# Editing a nanobody against a fish C-type lectin domain

The starting design is a 125-residue nanobody that rests its CDR1 and CDR3 loops against a C-type lectin domain-containing protein from Acanthomorphata. All structures and binding effects here are computed, and none has been tested experimentally.

Target sequence: EERADVEEAQAPDKQLFLCVSPVRFSFCPDGWFKHGARCFRFVNSPMSWHNAEEYCNSLGAQLPSASNPSEYRFLQQLTQTASQTTAWLGGFYLQSRWMWIDRQGFYYANWYSQATATSYPCIYLNSNKGWSNANCNTNLRFICSVSPGSC

Starting binder sequence: QVQLVESGGGSVQAGGSLRLSCAASGKTSSVLQYGWFRQAPGKEREGVAALNIDGGKPYYADSVKGRFTVSLDNAKNTVYLQMNSLKPEDTALYYCAASEASFNGYDFKILYEYWGQGTQVTVSA

In silico complex, binder last:
């Protein structure tokens, strides 16, 4: 690894999103795109939901929530820009409730289809439709997100 | 965008064989799994076989296991379904499907984003 942070040591390098101050995320690092207070990156390496979350965590990020139509539409556009139709989101089913791994409340819903949650407890988006659920062992490309406020 | 075109359907007597082809074009680099589905008149579309493009084992419905073989020619972006020992129960419109996901199984059709128009297979008693 290199001296990438000699340019801007505390600006995140490729895999490092260090929470050094609230203003460190005034803009997103190269390869990440800003929407609202968050930075987003599409990862073009298919993984299970759990492995995708761990990959995001290695970058200081998480699989994303979508808490309103504007956020969902942005995630759809990011997926389309990557020339993909589907991507994991951070939604999961635990003890009879849907939750977001990034700790946002699950109040907005944009289901295109909803299979039995106990069998299909992980949420993915479609870039042309609302989200659906699938078996978490499915390998799918995904989006990582990070929020400066989550420090 | 992925386009899928099936061919190779037709009529055959019970015990016979057919080989279906599915030519994929467009953004095929996004595809991680191909599937074959079939629909008999008055019935729901059901999964028959699936193949993960990264070298995993194929998946088959119990009703066709040992008789059907799915394969992929990566150079031609063409998926095949070799159907042997055909039975009248195999009569259906056969569809090729493609998914940007890979998963263990043959019959989770919501994850298949791309579908062909289908090719008819008719098996006479």
């Amino acid at each position: 690894e290199e001296r990438a942070d000699v340019e801007e040591a505390q600006a995140p390098d490729k895999q490092l999103f260090l929470c050094v101050s609230p203003v460190r995320f005034s803009f997103c690092p190269d390869g990440w795109f800003k929407h609202g207070a968050r930075c987003f990156r599409f990862v073009n390496s298919p993984m299970s939901w759990h492995n995708a979350e761990e990959y995001c965590n290695s970058l200081g990020a998480q699989l994303p929530s979508a808490s309103n139509p504007s956020e969902y539409r942005f995630l759809q556009q990011l997926t389309q820009t990557a020339s993909q139709t589907t991507a994991w989101l951070g939604g999961f089913y635990l003890q009879s409730r849907w939750m977001w791994i990034d700790r946002q409340g699950f109040y907005y819903a944009n289901w295109y289809s909803q299979a039995t949650a106990t069998s299909y407890p992980c949420i993915y988006l479609n870039s042309n439709k609302g989200w659906s659920n699938a078996n978490c062992n499915t390998n799918l490309r995904f989006i990582c997100s990070v929020s400066p406020g989550s420090c | 965008q992925v386009q899928l075109v099936e061919s190779g359907g037709g009529s055959v007597q019970a015990g016979g064989s057919l080989r279906l082809s599915c030519a994929a074009s467009g953004k095929t680099s996004s595809v991680l799994q191909y599937g074959w589905f079939r629909q008999a008149p008055g019935k729901e579309r059901e999964g028959v076989a699936a193949l993960n493009i990264d070298g995993g084992k194929p998946y088959y419905a119990d009703s066709v296991k040992g008789r059907f073989t799915v394969s992929l020619d990566n150079a031609k972006n063409t998926v095949y379904l070799q159907m042997n020992s055909l039975k009248p129960e195999d009569t259906a419109l056969y569809y090729c499907a493609a998914s940007e996901a890979s998963f263990n199984g043959y019959d989770f059709k919501i994850l298949y984003e791309y579908w062909g128009q289908g090719t008819q297979v008719t098996v006479s008693a």

Numbering runs sequentially along each chain, with no antibody scheme. In CDR1, binder K27 and S30 hydrogen-bond to target S83, S30 also bonds to target Q84 and R141, and L32 lies against target P46. In CDR3, binder E100 bonds to target T85, T86 and R141, and S102 to target N139. Binder F103, F108 and L111 rest on target T138, Y120 and Y124, respectively. Every edit below is to the binder.

## E to Y at position 100, K to G at position 109

With these CDR3 edits, how would the binder fare against the starting design? Likely better, and both carry forward.

Binder Y100 gives up glutamate's hydrogen bonds to target T85 and T86, but still lies against Q84 and T85 and keeps its backbone bond to R141. Position 109 has no steady contact either way. Binder E113 gains a bond to target T85, while F108 leaves target Y120 and A134. These contacts do not explain the gain, and neither edit can be credited alone.

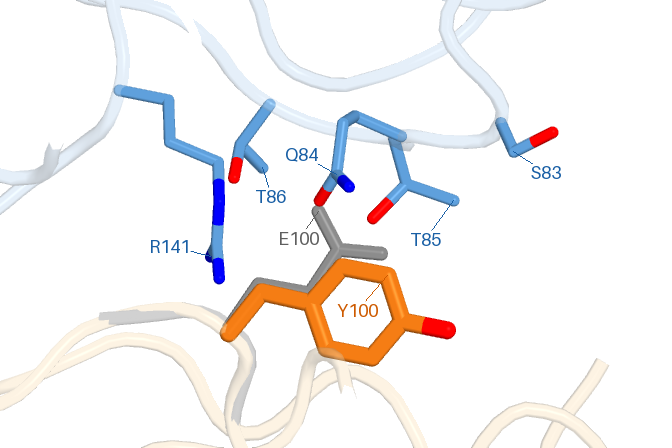
E to Y at position 100 near target Q84, T85, T86 and R141, with the old side chain gray, the new one orange and target residues blue. Here and below, any dashes link polar atoms that lie close in one sampled model; the text goes by what most predictions agree on, which may be fewer bonds.

## S to V at position 30

How is predicted binding affected by this CDR1 edit? Very negatively, so it is dropped.

Binder S30 hydrogen-bonds to target Q84 and, through its backbone, to R141. With valine, the model finds no reliable placement for the binder. A branched, nonpolar side chain may be too bulky for this polar spot.

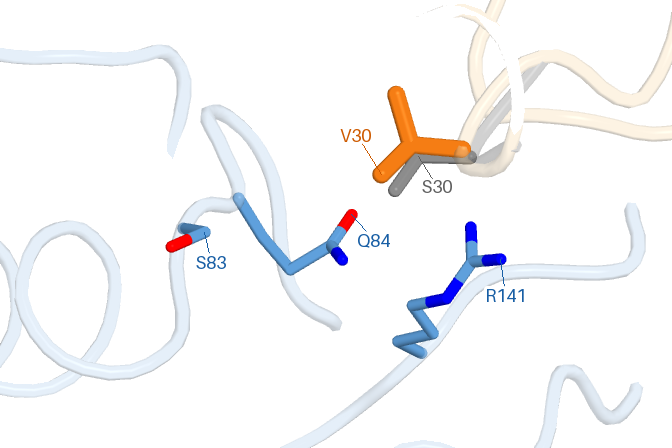
S to V at position 30 near target S83, Q84 and R141.

## L to T at position 111

Does this CDR3 edit make a stronger binder, a weaker one or no difference? A weaker one, by prediction, and leucine stays.

Binder L111 rests against target Y124, whereas the threonine variant has no dependable docking. The shorter side chain may fail to reach the tyrosine.

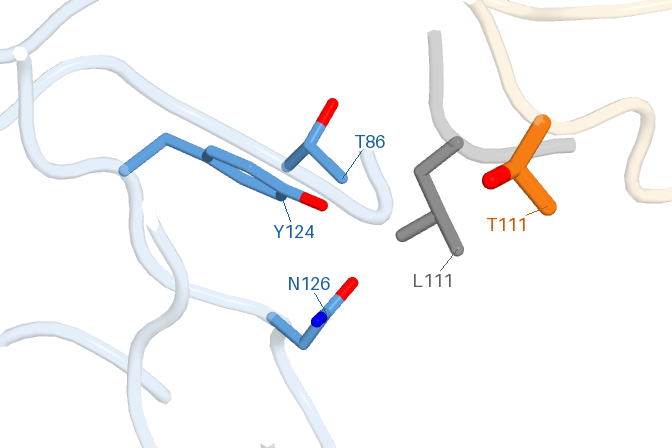
L to T at position 111 near target T86, Y124 and N126.

## L to I at position 32, S to L at position 102, L to M at position 111

Do these CDR1 and CDR3 edits compromise binding? Yes, severely in the model, and none is kept.

Binder L32 and L111 lie against target P46 and Y124, while S102 bonds to target N139 through both backbone and side chain. The variant's placement is uncertain. Leucine cannot replace serine's hydroxyl, but any of the edits could be responsible.

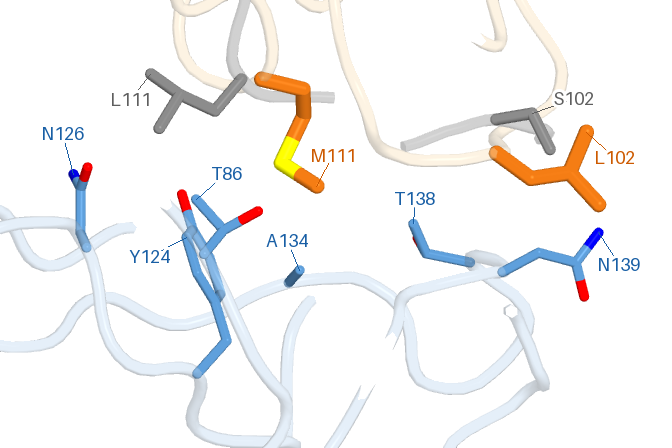
S to L at position 102 and L to M at position 111 near target Y124, T138 and N139.

## L to N at position 32, A to F at position 101

How would a binder with these CDR1 and CDR3 edits compare with the best design so far? Likely far worse, so both are discarded.

Binder L32 covers target P46, and A101 just grazes target T138, N139 and L140. No convincing complex emerges. Asparagine may suit the nonpolar proline poorly, or phenylalanine may crowd the target loop.

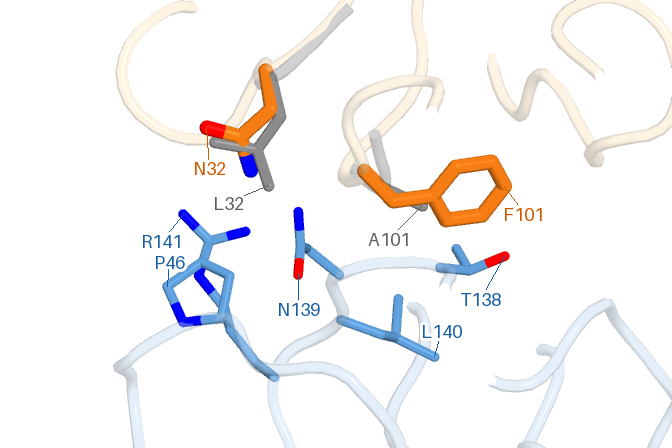
A to F at position 101 and L to N at position 32 near target P46, N139, L140 and R141.

## Y to E at position 100, A to L at position 101

What do these neighboring CDR3 edits do to predicted binding? They weaken it greatly and are set aside.

Binder Y100 lies against target Q84 and T85, with A101 beside target N139, but the variant cannot be placed reliably. Since glutamate fits at position 100 in the starting design, the enlarged residue at 101 is the likelier suspect, though it is not tested alone.

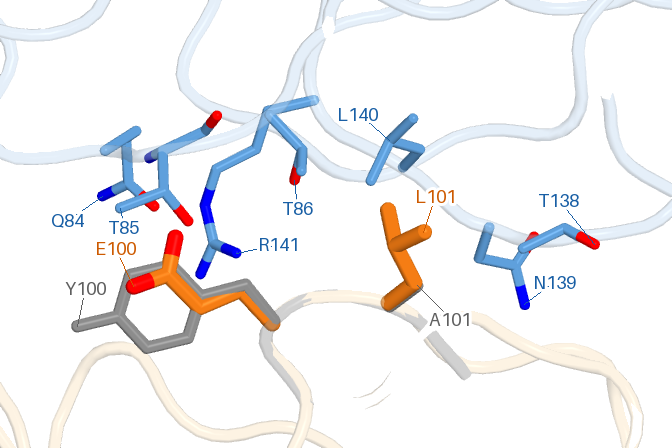
Y to E at position 100 and A to L at position 101 near target T85, T86, N139 and L140.

## L to E at position 111

Is the binder stronger, weaker or unchanged with this CDR3 edit? Stronger, the model predicts, and E111 carries forward.

Leucine's nonpolar contact with target Y124 gives way to a hydrogen bond. Glutamate is longer than threonine and can accept a bond from a tyrosine hydroxyl, which may explain their different outcomes. The gain comes even though binder Y100 leaves target Q84 and binder E113 loses its bond to target T85.

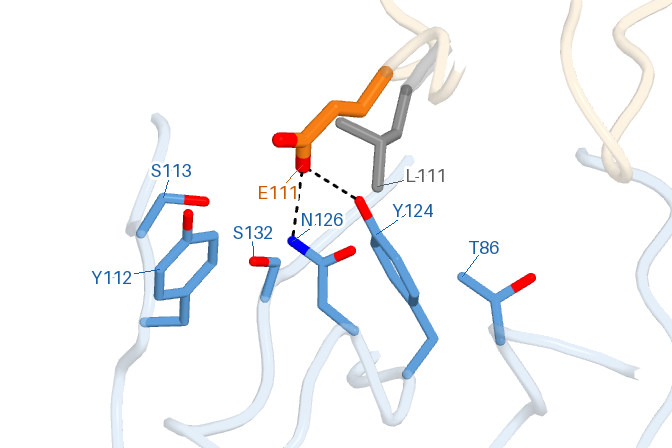
L to E at position 111 near target T86, Y124 and N126.

## L to I at position 32, Y to L at position 100, F to Y at position 103

Is binding harmed by these CDR1 and CDR3 edits? Yes, a large loss is expected, and none is retained.

Beforehand, binder L32 meets target P46, the Y100 backbone bonds to target R141, and F103 lies on target N135 and N137. Afterward there is no trustworthy arrangement to inspect, so the cause stays open.

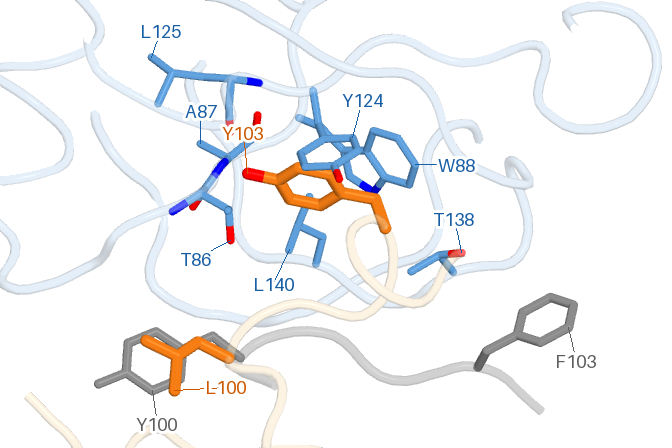
F to Y at position 103 and Y to L at position 100 near target T86, Y124, T138 and L140.

## E to Q at position 113

Were the binder to carry this CDR3 edit, how would it fare? Likely far worse than the best design so far, which keeps E113.

Binder E113 only brushes target T86, yet swapping its charge for a neutral amide leaves the docking unresolved. So light a contact does not explain the loss.

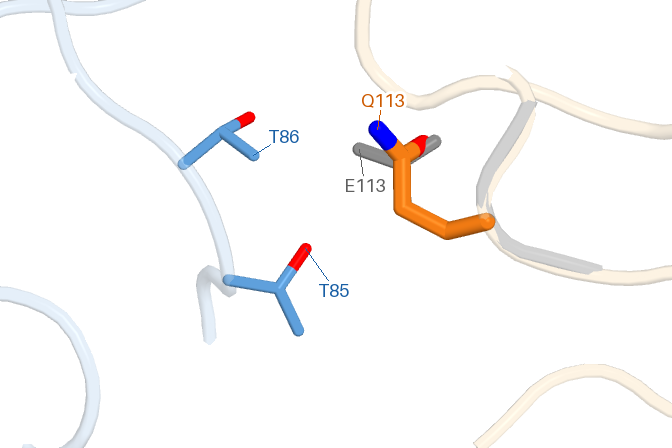
E to Q at position 113 near target T85 and T86.

## L to R at position 32

How does modeled binding respond to this CDR1 edit? It falls sharply, and leucine remains.

Binder L32 sits against target P46, while the arginine variant finds no settled position. A long, positive side chain probably suits the proline poorly and may be repelled by nearby target R141.

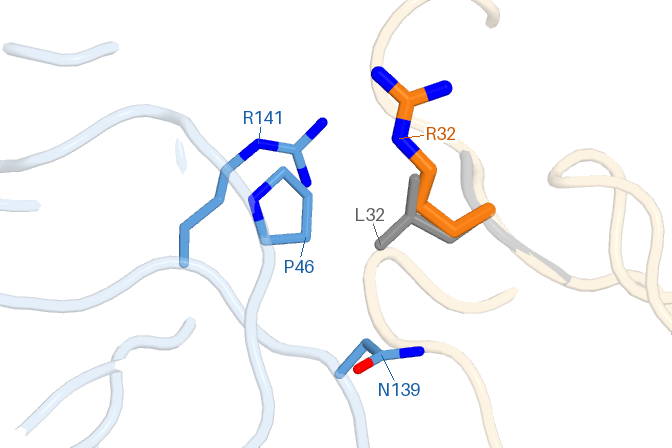
L to R at position 32 near target P46, N139 and R141.

## G to S at position 55, Y to E at position 100

Do these CDR2 and CDR3 edits give stronger, weaker or unchanged binding? Stronger, by prediction, and both carry forward.

Binder position 55 has no steady target contact before or after. Restored E100 lies against target Q84 and T85 and bonds to the backbones and hydroxyls of T85 and T86, natural partners for a carboxylate. This plausibly outweighs the bonds lost from binder S30 to target Q84 and from the S102 side chain to target N139, though S55 may also contribute.

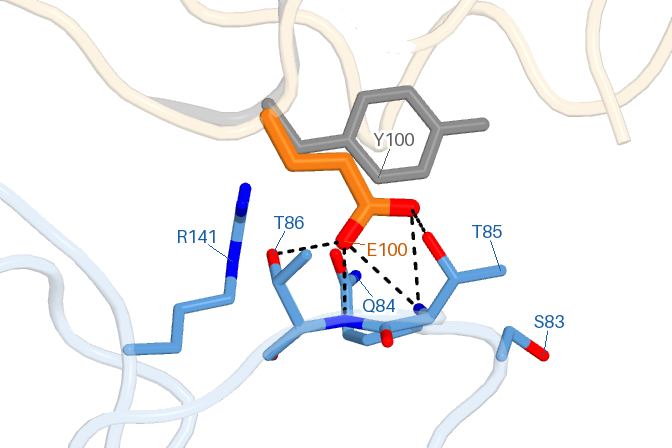
Y to E at position 100 near target Q84, T85, T86 and R141.

## Y to F at position 106, F to S at position 108

Do these CDR3 edits undermine binding? No, predicted binding stays about the same, and the pair is not adopted.

Neither binder residue has a steady target contact beforehand, and F106 gains none. S108 forms a backbone-to-backbone hydrogen bond with target N135, but binder F103 leaves target N135 and N137. The gain and loss may cancel.

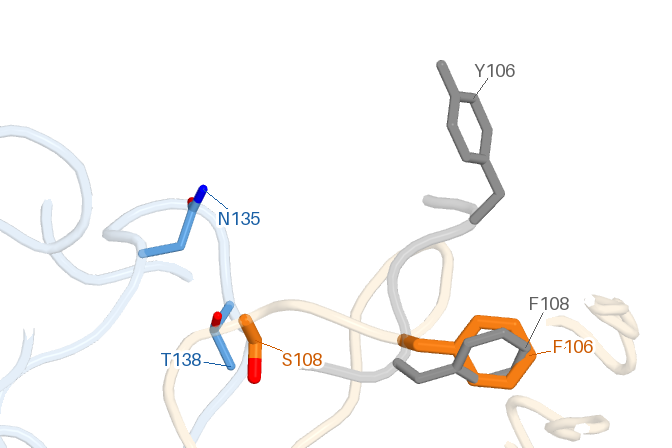
F to S at position 108 and Y to F at position 106 near target N135 and T138.

## S to L at position 30, S to N at position 102

How would these CDR1 and CDR3 edits leave the binder relative to the best design so far? Likely far worse off, so both serines stay.

The backbones of binder S30 and S102 bond to target R141 and N139, respectively. The variant has no credible placement. Larger side chains may obstruct such close approaches, echoing valine at position 30, but the two effects cannot be separated.

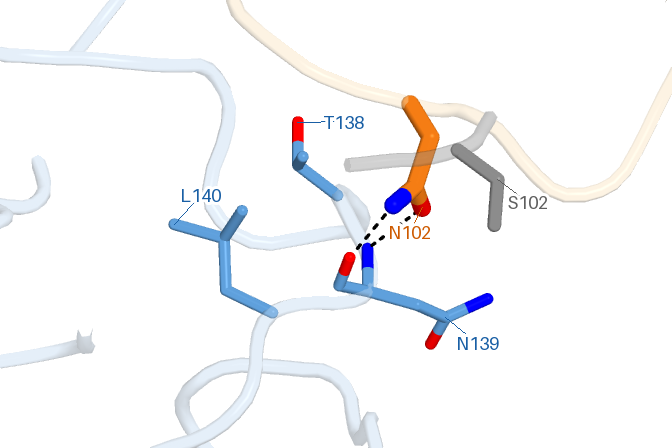
S to N at position 102 near target T138, N139 and L140.

## I to V at position 53, Y to F at position 106, E to D at position 113

How is predicted binding affected by these CDR2 and CDR3 edits? Negatively, and the set is dropped.

Binder positions 53 and 106 remain without steady target contacts. Binder E113 rests against target T86, whereas the shorter aspartate only skims T85 and T86. Reduced reach may matter, although the edit is not isolated.

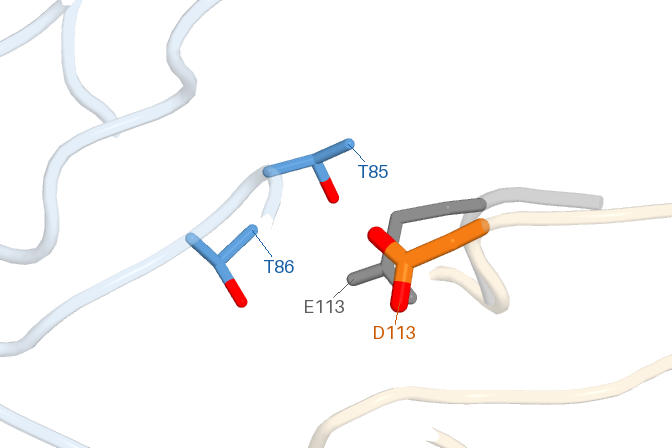
E to D at position 113 near target T85 and T86.

## Y to F at position 106, E to Q at position 113

Stronger, weaker or no change: where does this CDR3 pair belong? With the stronger binders, according to the model, and both edits carry forward.

Binder F106 has no steady contact, and Q113 touches target T85 and T86 only lightly, where glutamate rested on T86. The contacts do not account for the gain. Glutamine alone fared far worse when the binder had G55, Y100 and Y106, so its effect seems to depend on its surroundings.

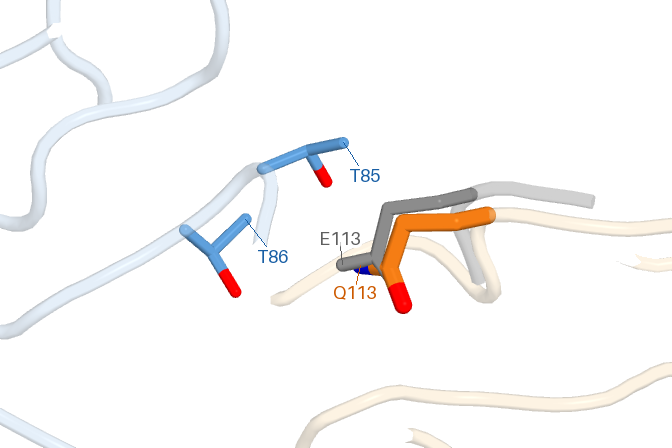
E to Q at position 113 near target T85 and T86.

## I to V at position 53, F to Y at position 103, F to S at position 108

Do these CDR2 and CDR3 edits compromise binding? No, they are predicted to strengthen it, and all carry forward.

Binder Y103 keeps the ring's contact with target N135 and N137, adds T138, and hydrogen-bonds to N135. Where F108 only grazed the target, S108 rests on T138 and pairs its backbone with N135. V53 has no steady contact. Tyrosine's hydroxyl may help hold the ring in place as serine draws close, though no single edit can claim the gain.

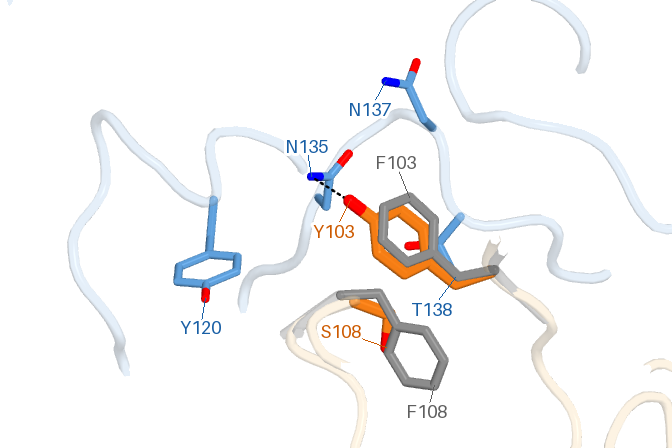
F to Y at position 103 and F to S at position 108 near target Y120, N135, N137 and T138.

## S to G at position 30

With this CDR1 edit, how would the binder fare? Likely on par with the best design so far, which keeps S30.

Binder G30 preserves the backbone bond to target R141, although neighboring S29 loses its own. Together with the valine and leucine variants, this suggests that small size matters more here than the hydroxyl.

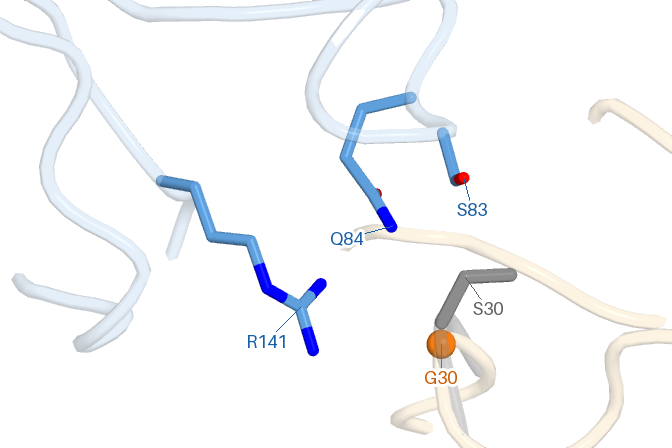
S to G at position 30 near target S83, Q84 and R141.

## S to D at position 29, Y to W at position 103

How do these CDR1 and CDR3 edits affect predicted binding? They weaken it, and neither is kept.

Binder D29 retains the backbone bond to target R141, and E100 gains one. W103, however, loses tyrosine's contacts with target N135 and N137 and merely grazes T138. The larger ring, lacking a hydroxyl, is the likelier cause, though aspartate may share the blame.

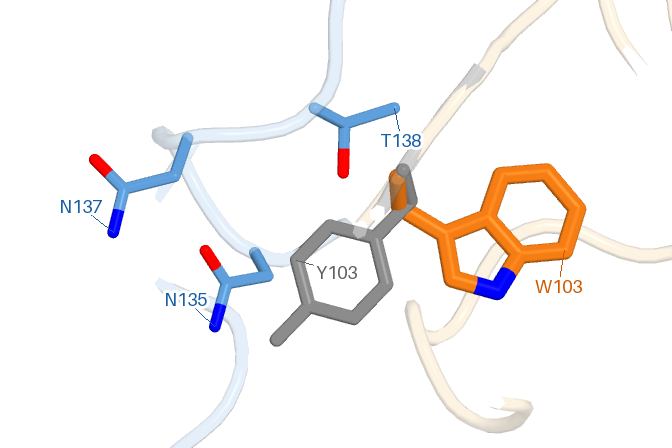
Y to W at position 103 near target N135, N137 and T138.

## The overall best design

The best design has V53, S55, Y103, F106, S108, G109, E111 and Q113, with position 100 back at its original glutamate. It is predicted to bind far better than the start, and its interface is modeled with confidence.

Final binder sequence: QVQLVESGGGSVQAGGSLRLSCAASGKTSSVLQYGWFRQAPGKEREGVAALNVDSGKPYYADSVKGRFTVSLDNAKNTVYLQMNSLKPEDTALYYCAASEASYNGFDSGIEYQYWGQGTQVTVSA

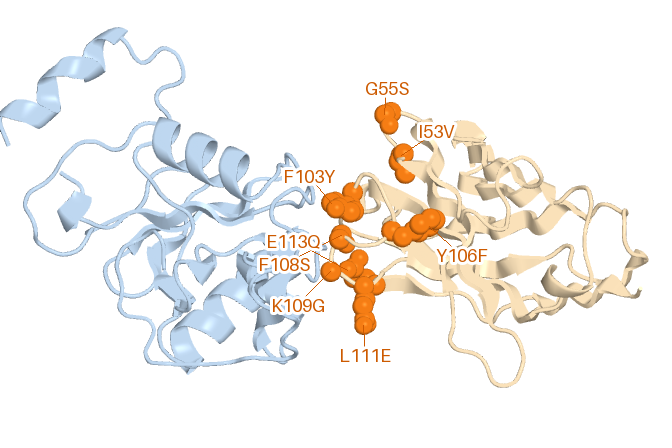
The whole final complex, with the target pale blue, the binder pale orange and side chains that differ from the start as orange spheres.

## What this target wants from a binder

The predictions favor close, mostly polar contacts with the target's loops. In CDR1, binder positions 29 and 30 offer their backbones to target R141, with a small side chain preferred at 30, and L32 supplies a nonpolar surface for target P46 and R141.

In CDR3, they favor a carboxylate at 100 for target T85 and T86, and small residues at 101 and 102 beside target N139. Tyrosine at 103 with serine at 108 suits target N135, N137 and T138. Binder D107 bonds to target Y120 and I110 covers target Y124, A134 and T138, though neither was varied. Glutamate is favored at 111, even though its bond to target Y124 is not among the final contacts.

The predictions argue against valine at 30, arginine at 32 and threonine at 111. Bulk at 101 or 102, tryptophan at 103 and aspartate at 113 also look unfavorable, but appear only alongside other edits. Glutamine at 113 is favored only in some sequence contexts.